# Minibinder design against a Lactococcus lactis HNH endonuclease family protein

The binder covers a surface of this HNH endonuclease family protein where strands, their adjoining loops and short helical stretches meet, mixing hydrophobic side chains with charged and polar groups. The binder has 64 residues and forms two helices joined by a loop. All structures and outcomes here are computed, and no experiment backs any statement about binding.

Target sequence: MKTRRKKIIKKDGSTELSYEELILSSKGVQHSKLVHRLVAQAFIENPENKPEVNHLDEDKGNNRVENLEWGTRVERSAKAQSQAILSIDEFGTVEKIYSSMNEGGPDGYTRSSISYVLSGKRKKYKDLEWYKINNNVYSLLTGKY

Starting binder: QELKKIREILMKEIRRMLKQATKNNGNMSFAEAQRLLKAIRLNAKIQKKIEEEEEEEEEEEEEQ

Structure prediction before any mutation:
């Protein structure tokens, strides 16, 4: 059996590899199936009938059973929403500490721009450096538990 | 001038710890988190003192 991954060009011009696909032939017609979904359907119970399969390490090519979970689009967005972040100014002073990347929206800081800095695609956003912190660090810095 | 040099040292250490945490999806040990907290608090105190000294210098120039 053959698998493949396609190169995808995103709206911002960057590239990534697609999900791994299994190529099947039936009656002379070629079909493709998503490998991570086939693995999850075979080996992972889905009692809540969740529609998607997520990669825990966010590597779309790592289709080991222990790296997969059934999920929803809402849960995936909520996971990104739970990533605590902090920003520092040119003097090293902490400017903002947020419990999620979405929390900066009301202050005029978009999640997509923050994500670009966190991934290394951009050095600064609105003259601030942005960094990931875990919930324990967030609680220590803010006094919120 | 000496306060600004101390701030530069603290900024470098704060950036180092935060860059490392970001590479590890925000993860850092409890000891590293406490060290980061101390560095941030000290940097804030030093920055406030630098601003106070610059404000005092401006007031002295206006009186002359």
């Amino acid at each position: 059996m053959k698998t493949r991954r396609k190169k995808i060009i995103k709206k911002d011009g960057s590239t990534e590899l697609s999900y791994e696909e299994l190529i099947l032939s039936s009656k002379g017609v070629q079909h493709s199936k998503l490998v991570h979904r086939l693995v999850a359907q075979a080996f992972i119970e889905n009692p809540e009938n969740k529609p998607e399969v997520n990669h825990l390490d966010e590597d779309k090519g790592n289709n080991r059973v222990e790296n997969l979970e059934w999920g929803t689009r809402v849960e995936r967005s909520a996971k990104a929403q739970s990533q605590a972040i902090l920003s520092i100014d040119e003097f090293g002073t902490v400017e903002k500490i947020y419990s999620s990347m979405n929390e900066g929206g009301p202050d005029g800081y978009t999640r997509s721009s923050i994500s670009y800095v966190l991934s290394g695609k951009r050095k600064k956003y609105k003259d601030l450096e942005w960094y990931k912190i875990n919930n324990n660090v967030y609680s220590l810095l803010t006094g919120k538990y | 001038q000496e306060l600004k040099k101390i701030r530069e040292i603290l900024m470098k250490e704060i950036r180092r710890m935060l860059k490392q945490a970001t590479k590890n999806n925000g993860n850092m040990s409890f000891a590293e988190a406490q060290r980061l907290l101390k560095a941030i608090r000290l940097n804030a105190k030093i920055q406030k003192k630098i601003e106070e000294e610059e404000e005092e210098e401006e007031e002295e120039e206006e009186e002359q």

At the start, the binder's first helix runs past target Phe91, Glu129, Leu86, Tyr131 and Lys132. Its loop meets target Asn134 and Val137, and its second helix returns past target Leu141 and Val94 to Phe91. Swaps always name binder residues. Each trial is built on and compared with the running best, initially the starting binder.

Trial 1. p.Arg7Glu/p.Gly26Thr gives a far poorer predicted binder. Arg7 lies against target Phe91 and Gly26 makes a backbone hydrogen bond with target Asn134, but the variant cannot be placed reliably. Glutamate may suit the aromatic ring less than arginine does, or branched threonine may strain the loop. Both swaps are dropped.

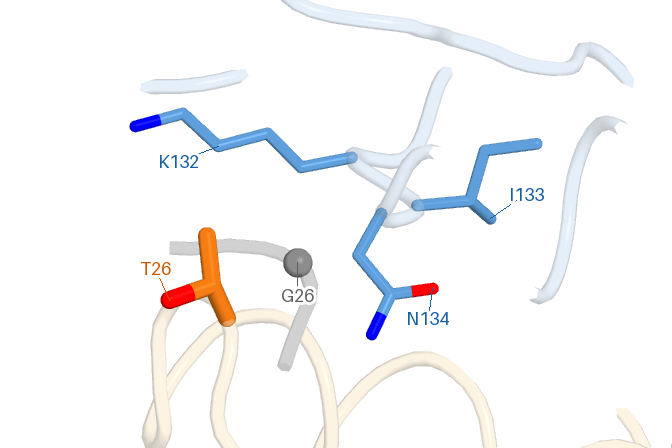
p.Gly26Thr overlaid on the earlier pose near target Lys132, Ile133 and Asn134, with the old side chain gray, the new one orange and target residues blue. Only one of the repeated predictions is pictured each time, with dashes for its possible hydrogen bonds; only those that persist from model to model count as bonds in the text.

Trial 2. With p.Arg7Tyr/p.Asn43Phe, the design is a poorer predicted binder. Tyr7 trades packing on target Phe91 for a hydrogen bond to its backbone. Phe43 touches target Gly92 but cannot make Asn43's hydrogen bonds to the Phe91 and Gly92 backbone. Binder Met11 and Gln47 also leave Phe91, and new contacts with target Ile88 and Thr93 apparently do not compensate.

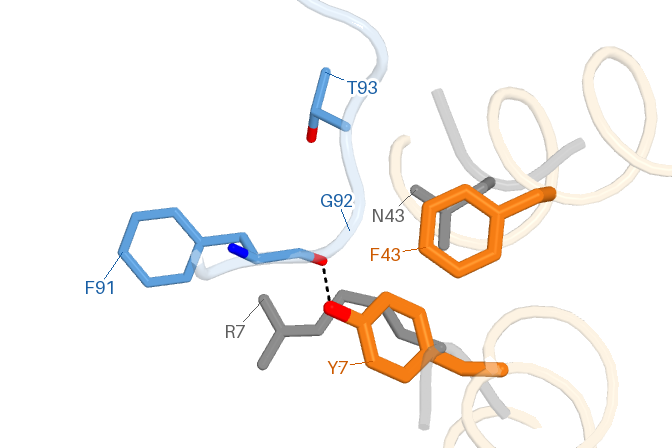
p.Arg7Tyr/p.Asn43Phe beside target Phe91, Gly92 and Thr93.

Trial 3. p.Met11Tyr/p.Leu18Gln is a much poorer predicted binder, with no dependable placement. In the running best, Met11 rests on target Phe91 and Leu18 on target Leu86 and Tyr131. A polar amide plausibly suits that hydrophobic patch badly, though a rigid ring at position 11 could also be responsible.

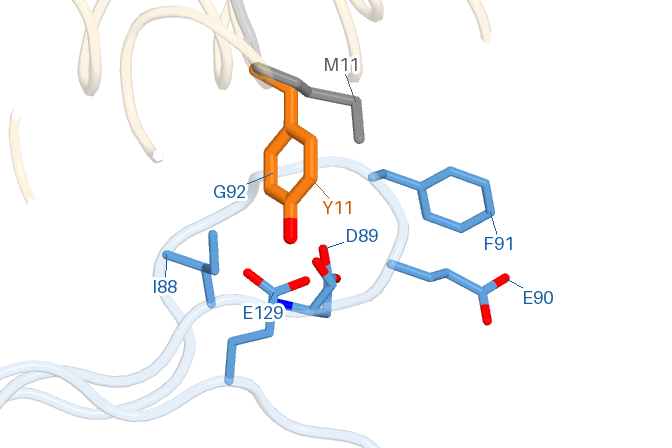
p.Met11Tyr overlaid on the earlier pose near target Glu90, Phe91 and Gly92.

Trial 4. A far poorer predicted binder comes from p.Ala21Leu/p.Ile40Leu. Ala21 only grazes target Lys132, whereas Leu21 packs against it and Ile133. Leu40 keeps isoleucine's partners, target Val94 and Leu141, and binder Gly26 gains a hydrogen bond to target Asn134. These contacts do not explain the drop.

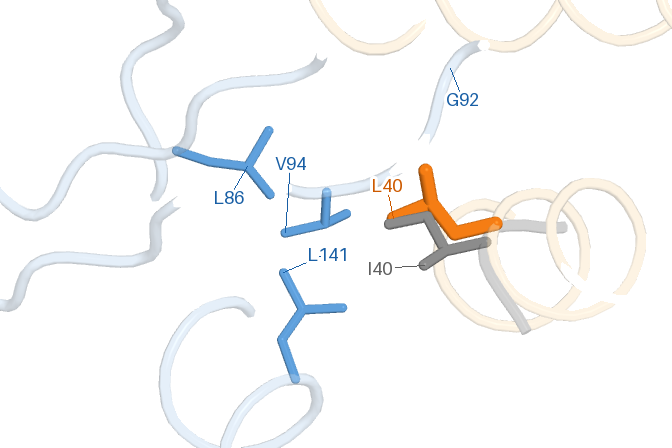
p.Ile40Leu among target Leu86, Val94 and Leu141.

Trial 5. p.Ile14Glu/p.Arg15Tyr makes a much poorer predicted binder whose position is uncertain. Ile14 hardly reaches target Gly92, while Arg15 forms a salt bridge with target Glu129. Tyrosine cannot replace that charge pairing, and Glu14 adds a negative charge near an already acidic stretch of the target. Either could account for the loss.

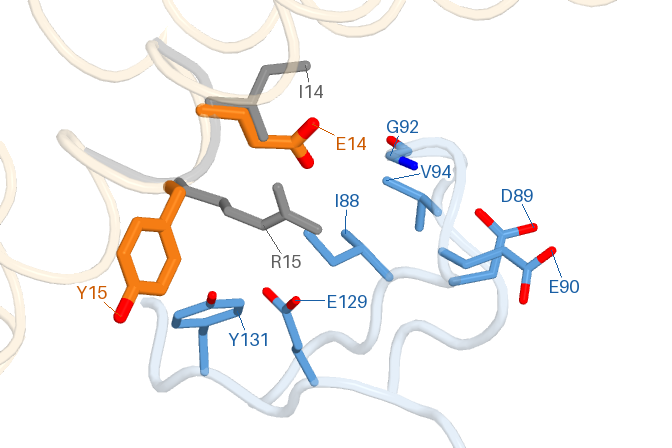
p.Ile14Glu/p.Arg15Tyr overlaid on the earlier pose near target Ile88, Gly92 and Glu129.

Trial 6. The p.Gly26Asn/p.Ile40Arg variant is a far poorer predicted binder, and no trustworthy complex emerges. It alters both the glycine that bonds to target Asn134 and the isoleucine seated on target Val94 and Leu141. A long, charged arginine seems ill suited to that nonpolar seat, but its effect cannot be separated from the loop swap.

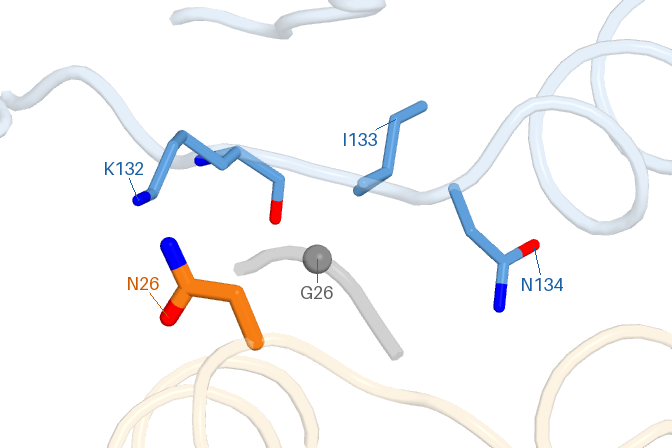
p.Gly26Asn near target Lys132, Ile133 and Asn134.

Trial 7. p.Met11Lys/p.Asn43Gln gives a better predicted binder. Where Met11 packs only on target Phe91, Lys11 lies along Glu90, Phe91 and Gly92 and hydrogen-bonds to the Glu90 backbone. Lysine probably suits this loop because it offers both a hydrocarbon stem and a polar tip. Gln43 keeps the hydrogen bond to target Phe91 and now packs on Gly92 instead of bonding to it. Binder Arg15 loses its packing on target Glu129. Both swaps enter the running best, though neither can be credited alone.

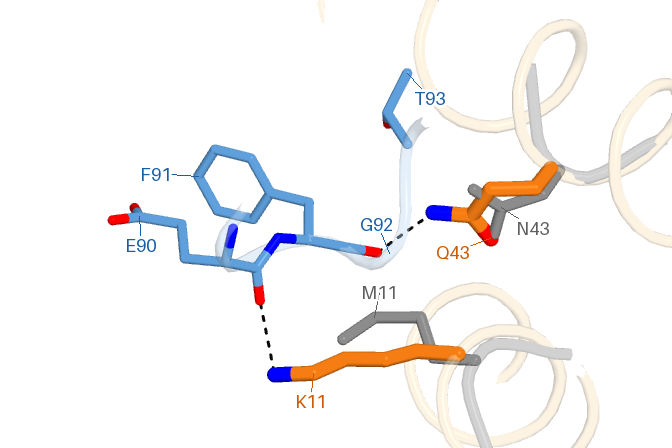
p.Met11Lys/p.Asn43Gln around target Glu90, Phe91, Gly92 and Thr93.

Trial 8. Introducing p.Ile14Phe/p.Leu18Phe yields a much poorer predicted binder. Phe14 still only brushes target Gly92, and Phe18 adds target Ile133 to leucine's partners, Leu86 and Tyr131. Despite small gains elsewhere, binder Lys11 loses target Phe91, Lys19 loses target Tyr131, and Asn25 loses its hydrogen bond to target Lys132. The larger rings may shift the first helix.

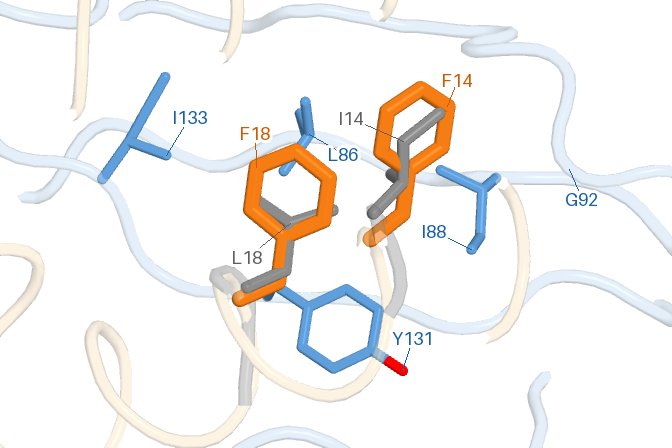
p.Ile14Phe/p.Leu18Phe near target Leu86, Ile88, Gly92, Tyr131 and Ile133.

Trial 9. p.Arg7Phe/p.Asn27Leu is a far poorer predicted binder. Phe7 sits on target Thr93 instead of Phe91, and Leu27 touches target Asn134 without the hydrogen bond that Asn27 makes. Binder Lys11 also loses its contacts with target Glu90 and Phe91. A new hydrogen bond from binder Gln43 to target Gly92 appears insufficient to offset these losses.

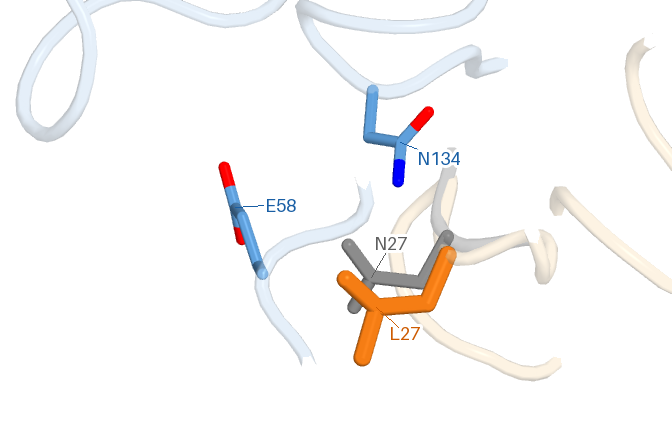
p.Asn27Leu near target Glu58 and Asn134, with the old binder overlaid on the new pose.

Trial 10. p.Lys19Tyr/p.Asn27Ser leaves predicted binding about level. Tyr19 makes only glancing contact with target Tyr131, where Lys19 packs, and Ser27 preserves the hydrogen bond to target Asn134. This suggests that the packing at 19 is dispensable and that a small polar residue suffices at 27. Neither swap is kept.

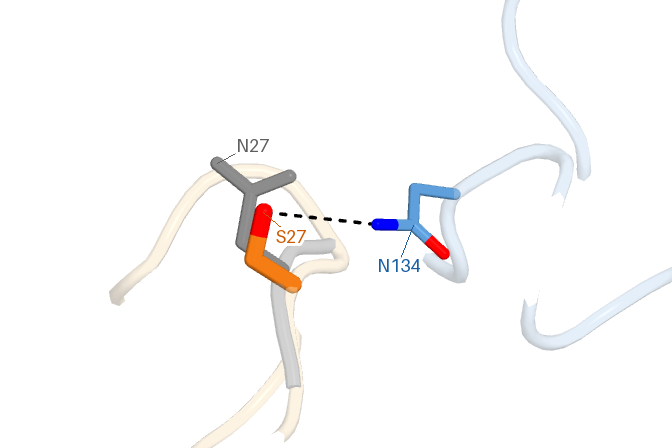
p.Asn27Ser beside target Asn134.

Trial 11. p.Gly26Met/p.Leu37Phe produces a poorer predicted binder. Met26 spreads over target Lys132, Ile133 and Asn134 but lacks glycine's backbone hydrogen bond. Phe37 contacts target Leu140 and Leu141, as leucine does. Binder Thr22 loses its hydrogen bond and packing with target Lys132, and Lys19 leaves target Tyr131, so a side chain at 26 may displace the neighboring helix end.

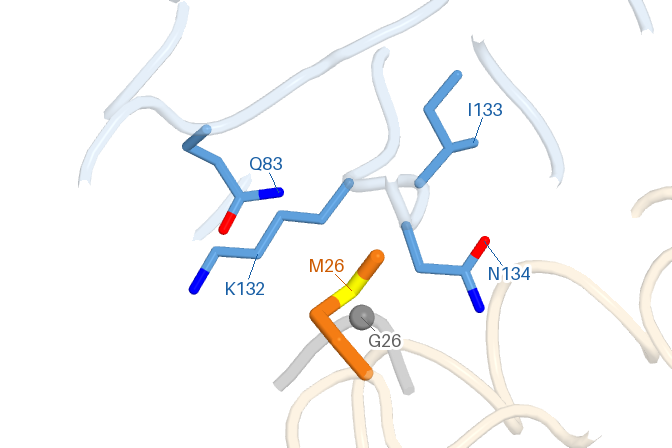
p.Gly26Met near target Lys132, Ile133 and Asn134, with the old binder overlaid on the new pose.

Trial 12. With p.Leu18Trp/p.Thr22Ile comes a much poorer predicted binder that has no reliable docking position. Tryptophan may be too large for Leu18's place on target Leu86 and Tyr131. Isoleucine is branched like Thr22 but lacks the hydroxyl that can bond to the backbone of target Lys132.

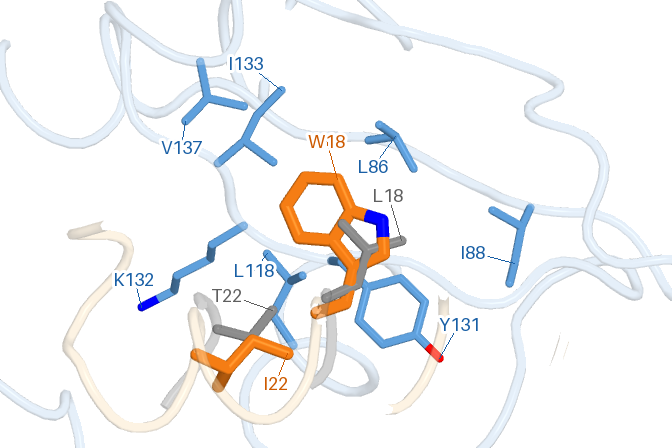
p.Leu18Trp/p.Thr22Ile overlaid on the earlier pose near target Leu86, Tyr131, Lys132 and Ile133.

Trial 13. p.Leu37Lys/p.Gln47His is a better predicted binder. Lys37 keeps leucine's contacts with target Leu140 and Leu141, presumably through its stem while the charge stays in solvent. His47 retains glutamine's packing on target Phe91 and also reaches Thr93. Binder Gln34 gains target Leu140, and Gln43 gains target Thr93. The second helix seems more fully seated, though the swaps' shares are unknown. Both join the running best.

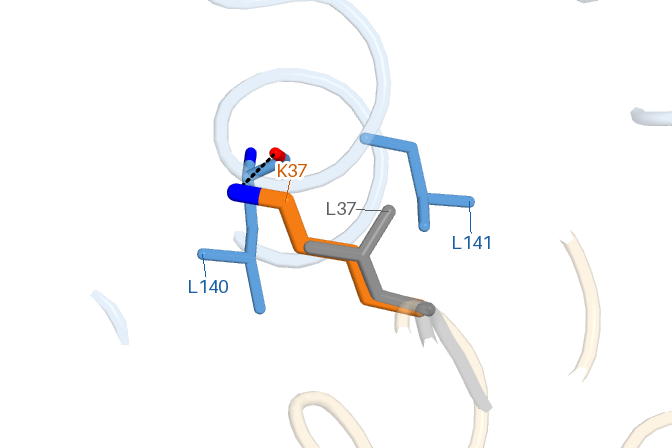
p.Leu37Lys against target Leu140 and Leu141, with the old binder overlaid on the new pose.

Trial 14. Predicted binding is essentially unchanged by p.Gln34Met/p.Gln43His. Met34 rests on target Leu140 as glutamine does. His43 reproduces Gln43's hydrogen bond to the target Phe91 backbone and its packing on Gly92 and Thr93, while binder His47 loses Thr93. Similar contacts likely explain the tie, and the running best stands.

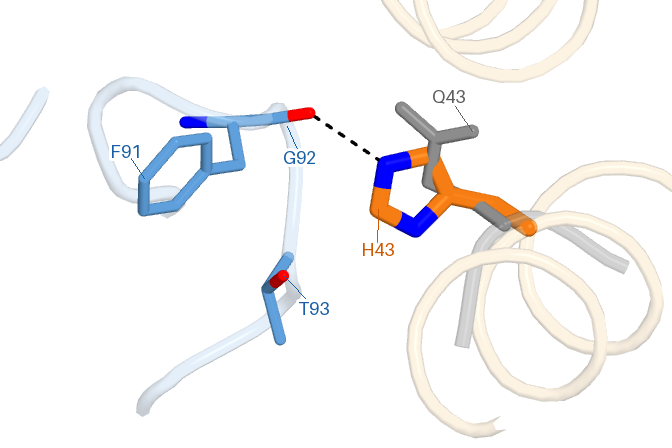
p.Gln43His beside target Phe91, Gly92 and Thr93.

Trial 15. p.Met17Ile/p.Glu56Val is neither a better nor a poorer predicted binder. Neither position holds a lasting target contact before or after. Binder Gln43 and His47 both lose their packing on target Thr93, which suggests those contacts matter little. The swaps are not retained.

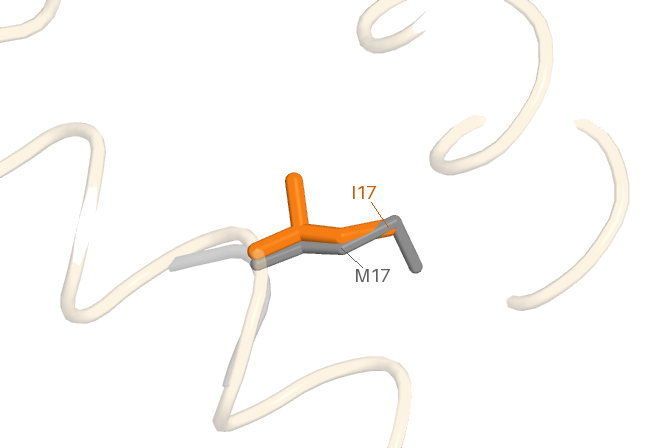
p.Met17Ile, with no target residue near enough to draw.

Trial 16. p.Phe30His/p.Gln34Met gives a comparable predicted binder. Phe30 packs on target Glu66, whereas His30 has no consistent partner, and Met34 again takes glutamine's place on target Leu140. The Glu66 contact appears to be peripheral. Neither swap is carried forward.

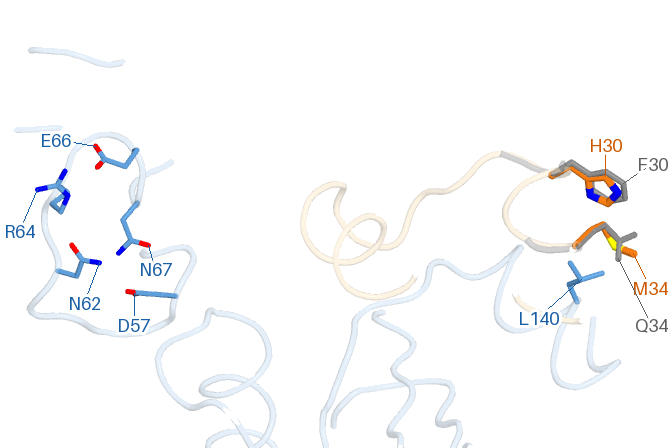
p.Phe30His/p.Gln34Met near target Glu66, Asn67 and Leu140.

The best design overall comes from trial 13 and carries p.Met11Lys/p.Leu37Lys/p.Asn43Gln/p.Gln47His. It is a better predicted binder than the start, and its interface is modelled with confidence.

Final binder: QELKKIREILKKEIRRMLKQATKNNGNMSFAEAQRLKKAIRLQAKIHKKIEEEEEEEEEEEEEQ

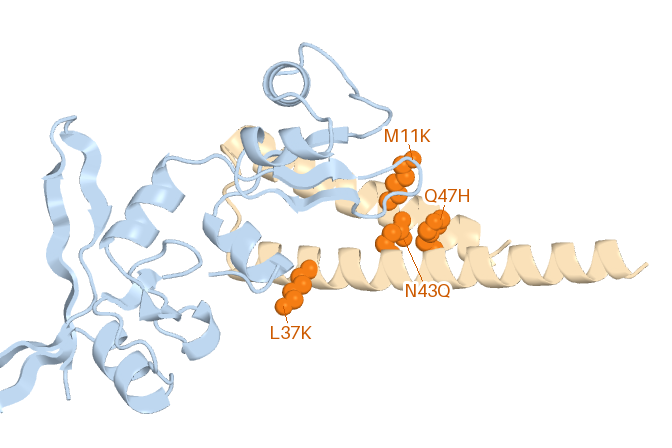
The final complex, with the target pale blue, the binder pale orange and the side chains that differ from the start as orange spheres.

## What the predictions favor

Because every trial pairs two swaps, preferences at single positions are inferences. Around target Glu90 to Thr93, the predictions favor binder side chains that combine packing surface with polar groups: Arg7 and His47 on the Phe91 ring, and Lys11 and Gln43 or His43 bonding to the backbone. Binder Arg15 supplies the positive partner for target Glu129.

The hydrophobic patches favor medium aliphatic residues, with binder Leu18 on target Leu86 and Tyr131, and binder Ile40 on target Val94 and Leu141. Target Leu140 is more permissive, accepting lysine at binder position 37 and glutamine or methionine at 34. Along target Lys132 to Asn134, the favored arrangement is binder Thr22 and Gly26 for backbone hydrogen bonds, with asparagine or serine at 27. Binder positions 17, 19, 30 and 56 tolerate the swaps tried.

The predictions argue against aromatic residues at binder positions 7 and 18, any side chain tried at 26, replacing Ile14 or Ile40, and giving up the polar contacts at 15, 22, 27 or 43. Added bulk can create contacts and still leave a poorer predicted binder.